A binder for this site faces a mixed chemical problem: aromatic rings to cover, charges of both signs to accommodate, and a loop whose backbone offers hydrogen bonds. The target is a DUF4375 domain-containing protein from Campylobacter, possibly just one domain of it, and the binder is a nanobody. All structures and outcomes here come from computation, not experiment.

Target sequence: MTDLKIEKNFLPWIYYWIKEASDIKQQKMHWLNEDNIDGGVSSYVELMCSLFDDLNFDDFVENTVSTLGFSDELINSLHDFRDELRNYIAEDDNDDEAIIKDPNWQIVVKKAQNVIVTWNKYKQVSKNNQNLQ

Starting nanobody: QVQLQESGGGLVQPGGSLRLSCAASGDILGPPRVGWYRQAPGHQRELVAVKTGLSSTKYTESVKGRFTISRDNARKMVYLQMNSLKPEDTAVYYCNADVILDSSVDYEVKRYWGQGTQVTVSS

Numbering runs sequentially along each chain, without an antibody scheme. Residues are the nanobody's unless marked as the target's. Each variant is built on and compared with the current lead, initially the starting nanobody.

## Variant 1

Is the predicted effect of P32L with Y107M on affinity positive, negative, or null?

Result: Negative. In the lead, CDR1's P32 grazes target W13, while CDR3's Y107 lies against target P12, Y15, W119 and K123. The variant cannot be placed reliably, but losing that broad ring is a plausible cost.

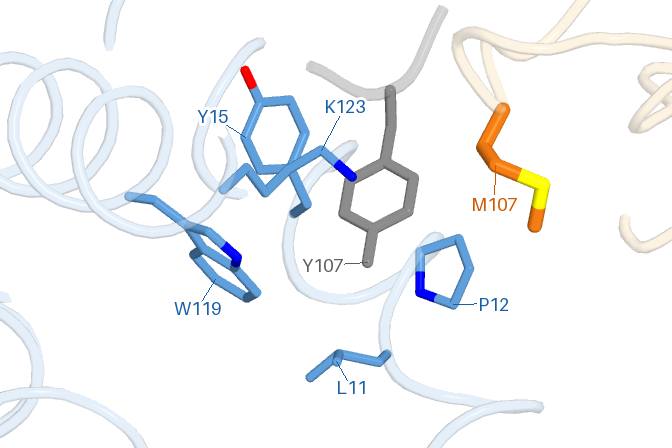
Y107M overlaid on the earlier pose near target P12, Y15, W119 and K123, with the old side chain gray, the new orange and target residues blue. Here and below, any dashes link polar atoms that lie close in one sampled model; the text counts only contacts that most of the models share.

## Variant 2

True or false: V50N with S104D is predicted to outperform the current lead.

Result: False, the two tie. CDR3's D104 adds a salt bridge to serine's contact with target K127. CDR2's N50 brushes target V41 and E46, where valine had no steady partner, and R33 loses its hydrogen bond to target V41's backbone. Gains and losses may cancel; the lead stays.

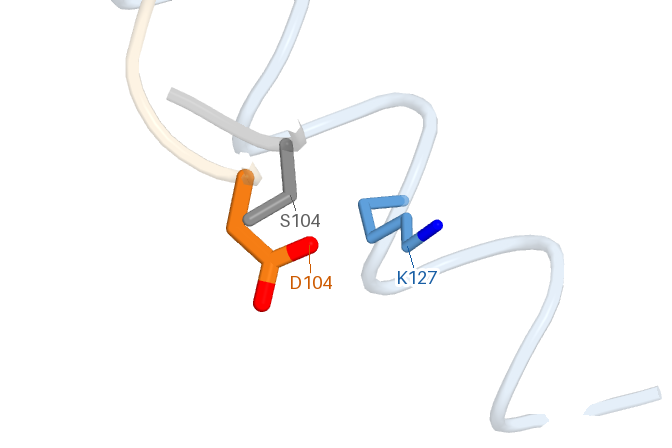
S104D beside target K127.

## Variant 3

Up, down, or flat: how do D102E and S104G affect predicted binding?

Result: Flat. In the lead, D102 pairs with target K123 and S104 touches target K127. Glutamate keeps the charge and glycine removes a side chain, but the pose is too uncertain to explain the tie. Neither is kept.

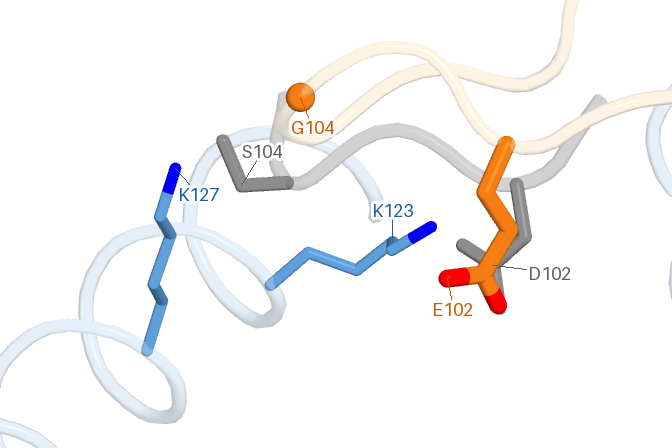
D102E and S104G near target K123 and K127.

## Variant 4

Is the nanobody expected to bind better with P32E and I100W?

Result: No, worse. CDR3's I100 rests on target P12 and W13, and P32 also borders that tryptophan. No dependable pose emerges, though added charge and bulk could each disturb this nonpolar patch.

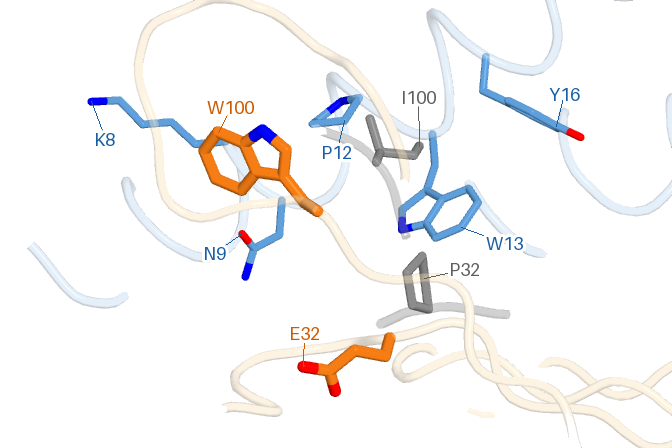
P32E and I100W near target P12, W13 and Y16.

## Variant 5

Is the P31M, S104D variant predicted to bind worse?

Result: No, far better, and it becomes the current lead. CDR1's M31 grazes target W13, where proline had no steady contact, while D104 only brushes target Q124 and K127. The pose shifts: R33 leaves target W13 and pairs with target E20, P32 gains target Y16, and T52 gains target W17. Since S104D also appeared in a tie, freeing the loop from proline may be what allows this repositioning.

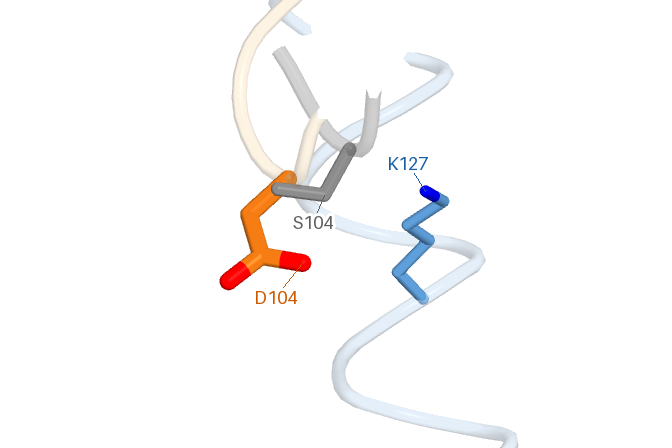
S104D near target K127.

## Variant 6

Is the L29T, R33Y variant a stronger binder in the model?

Result: No, weaker. In CDR1, T29 keeps leucine's contact with target P12. Y33 settles against target G40 and V41 and retains the backbone hydrogen bond, but gives up arginine's bonds to target Y16, S42 and E20. Its new contacts, and a T52 hydrogen bond to target E46, may be insufficient compensation.

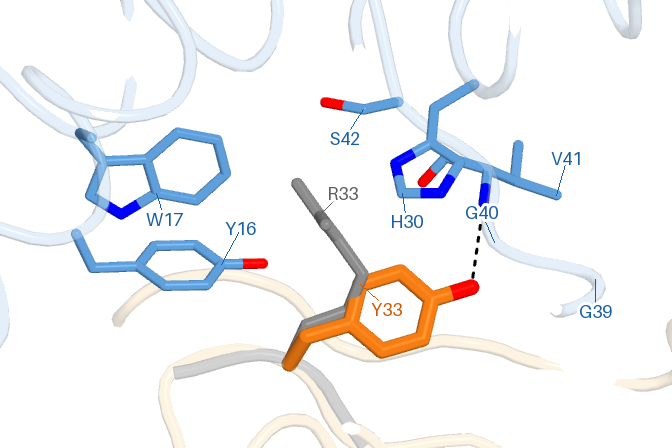
R33Y among target Y16, G40, V41 and S42.

## Variant 7

Is the predicted effect of P32L with I100S positive, negative, or null?

Result: Strongly negative. P32 and I100 both cover target W13 and Y16 in the lead, and I100 also meets target P12. The variant's pose is unresolved, but a small polar serine would probably leave those rings poorly covered.

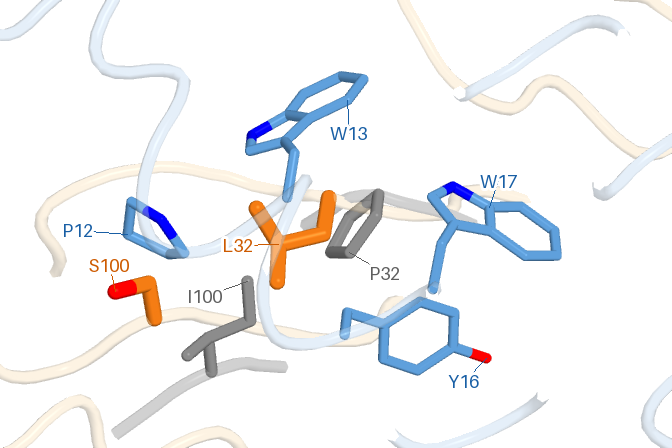
P32L and I100S near target P12, W13 and Y16.

## Variant 8

True or false: I100L with S103Q is expected to outperform the current lead.

Result: False, it falls far short. L100 keeps target P12 and Y16 but loses target W13, suggesting that shape matters alongside hydrophobicity. Q103 loses serine's backbone hydrogen bond to target K123, so either mutation could be responsible.

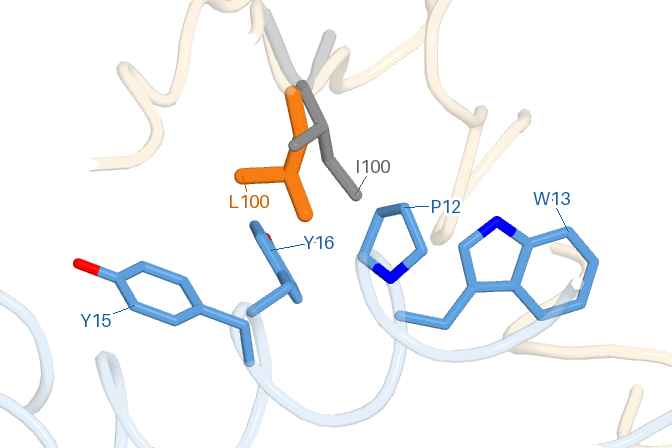
I100L beside target P12, W13 and Y16.

## Variant 9

Up, down, or flat: where do L29D and V105G take predicted binding?

Result: Sharply down. D29 loses leucine's contact with target P12, a poor partner for a charge. G105 trades a light touch on target N120 for a backbone hydrogen bond to target K123. The pose shifts, pulling P32 off target W13 and Y16, which new contacts elsewhere apparently cannot offset.

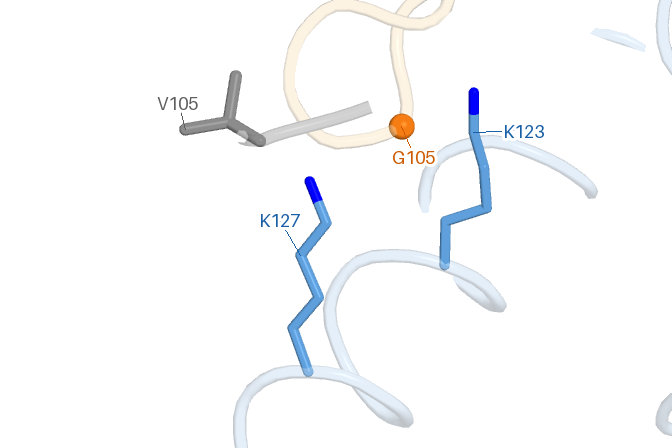
V105G near target K123 and K127, with the old binder overlaid on the new pose.

## Variant 10

Does the modelled nanobody bind better with S56K, K58N and Y107W?

Result: No, far worse. In CDR2, K56 touches target E46 as serine did, but N58 forfeits lysine's salt bridge to it. W107 exchanges target K123 for target L11, and I100 loses target Y16. Both the missing charge pair and the bulkier ring could contribute.

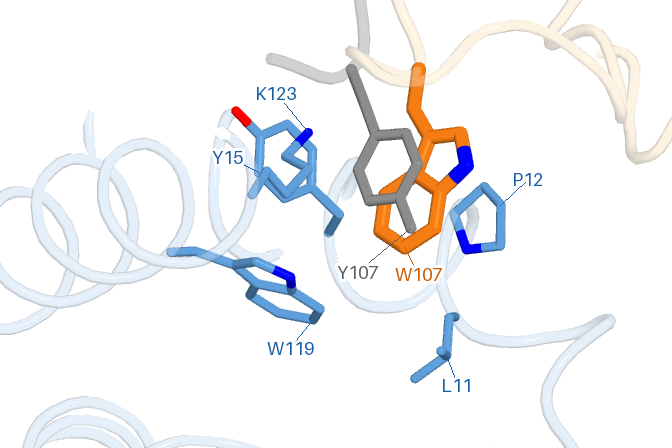
Y107W among target L11, P12, Y15, W119 and K123.

## Variant 11

Is the T52I, R111H variant expected to bind worse?

Result: No, far better, and it takes over as the current lead. CDR2's I52 keeps target W17 and E46 and adds target V41; replacing a hydroxyl with hydrocarbon plausibly suits these mostly nonpolar neighbors. CDR3's H111 hydrogen-bonds to target D38 in place of arginine's salt bridge. R33 leaves target Y16 and E20 for the target's G39–V41 loop. Neither mutation can be credited alone.

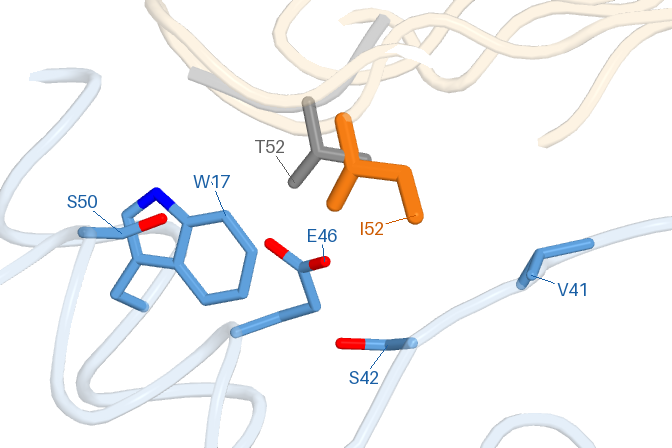
T52I among target W17, V41 and E46.

## Variant 12

Is the P32A, L54F variant predicted to be a stronger binder?

Result: No, much weaker. A32 keeps target Y16 but loses target W13, while CDR2's F54 retains leucine's contacts with target W13 and D54. R33 and framework Y37 also lose contacts with the target loop. Alanine may be too small, or phenylalanine too large.

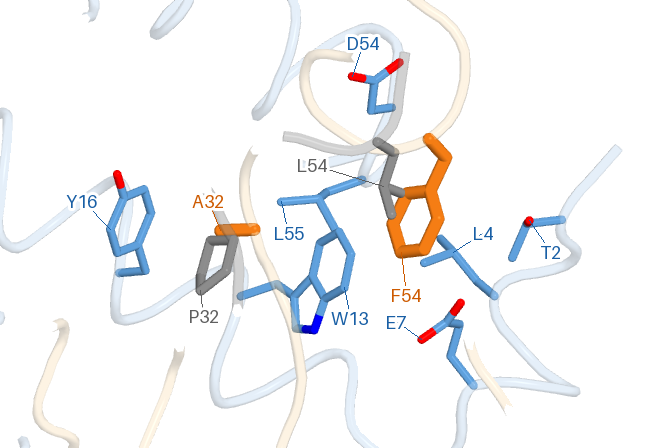
P32A and L54F near target W13, Y16 and D54.

## Variant 13

Is the modelled effect of D104N with Y107A on affinity positive, negative, or null?

Result: Strongly negative. Asparagine cannot make the lead's salt bridge from D104 to target K127, and alanine lacks the ring that covers target P12, Y15 and W119. Either loss could matter, though no reliable pose is available to check.

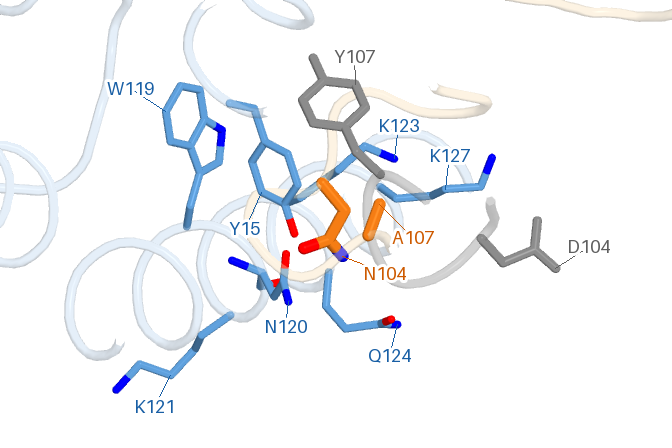
D104N and Y107A overlaid on the earlier pose near target Y15, W119 and K127.

## Variant 14

True or false: V50I with L54P would outperform the current lead in the prediction.

Result: False, it underperforms. I50 still meets target V41, and P54 adds target L4 to target W13 and D54. R71 gains a salt bridge to target D3, while R33 and N96 lose contacts with the target loop. These exchanges do not clearly explain the decline.

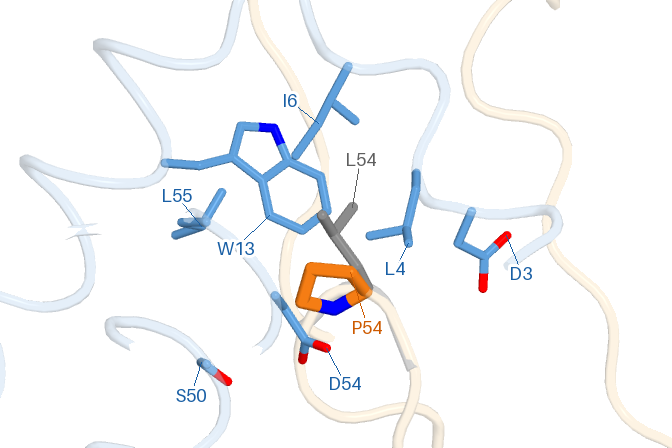
L54P near target L4, W13 and D54.

## Variant 15

Up, down, or flat: how does computed binding respond to M31T, N96Q and D104L?

Result: Far down. T31 gains a backbone hydrogen bond to target W13, but CDR3's Q96 loses asparagine's hold on target D38 and G39. L104 touches target K127 without pairing with its charge. The pose shifts, detaching L29 and P32 from their partners, so the damage is probably distributed.

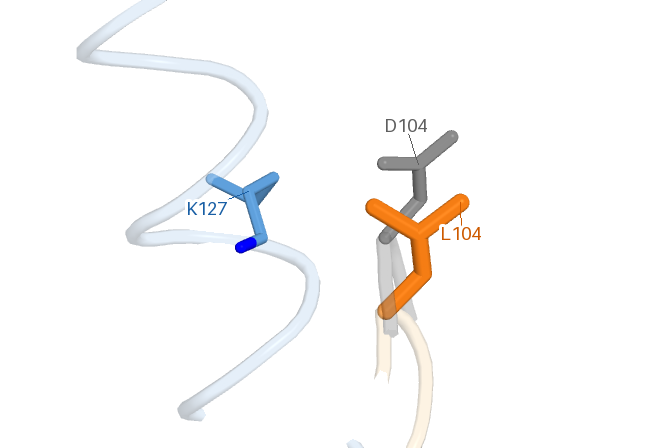
D104L beside target K127.

## Variant 16

Is the nanobody predicted to bind better with R33I, V34A and K58R?

Result: Yes, better, and all three are kept. I33 lies against target Y16 and W17, whereas arginine faced the target loop, suggesting that a compact hydrocarbon suits these rings. R58 preserves the salt bridge to target E46 and adds a hydrogen bond to target S42's backbone. Position 34 has no steady contact either way. Their separate contributions remain unknown.

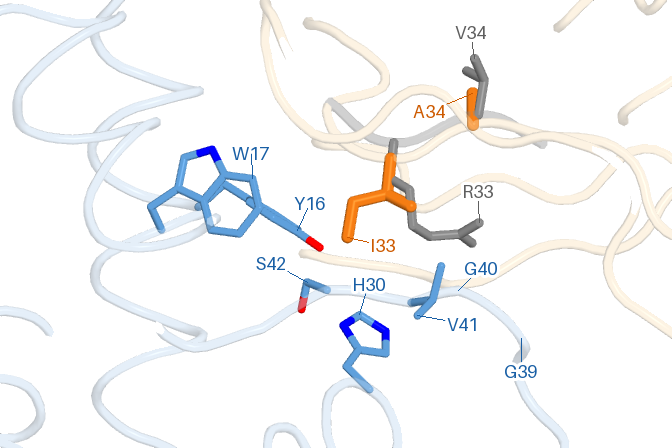
R33I and V34A near target Y16, W17 and G39–S42.

## What the target wants

The best design overall is variant 16, carrying P31M, R33I, V34A, T52I, K58R, S104D and R111H. Its modelled interface is confident, and its predicted binding is far better than the start's.

Final nanobody: QVQLQESGGGLVQPGGSLRLSCAASGDILGMPIAGWYRQAPGHQRELVAVKIGLSSTRYTESVKGRFTISRDNARKMVYLQMNSLKPEDTAVYYCNADVILDSDVDYEVKHYWGQGTQVTVSS

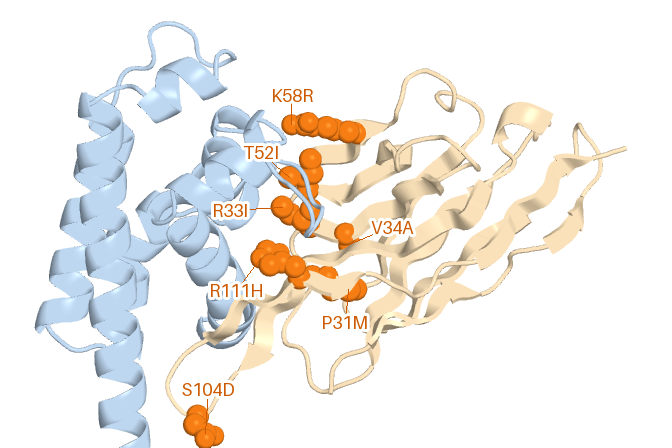
The final complex, with the target pale blue, the nanobody pale orange and side chains differing from the start as orange spheres.

Because mutations always came in groups, individual preferences are inferences. The predictions favor closely fitted nonpolar side chains over target P12, W13, Y16 and W17, supplied by L29, P32, I33, I52, L54 and I100, with Y107's ring covering target Y15 and W119.

Around this core, they favor complementary charges: a base at 58 for target E46, and acids at 102 and 104 for target K123 and K127. Y37, N96 and W113 add hydrogen bonds to the backbone of the target's I37–G40 loop.

The predictions argue against replacing P32, L54, I100 or Y107, even with other hydrophobic residues, against putting charge at 29, and against neutralizing 58 or 104.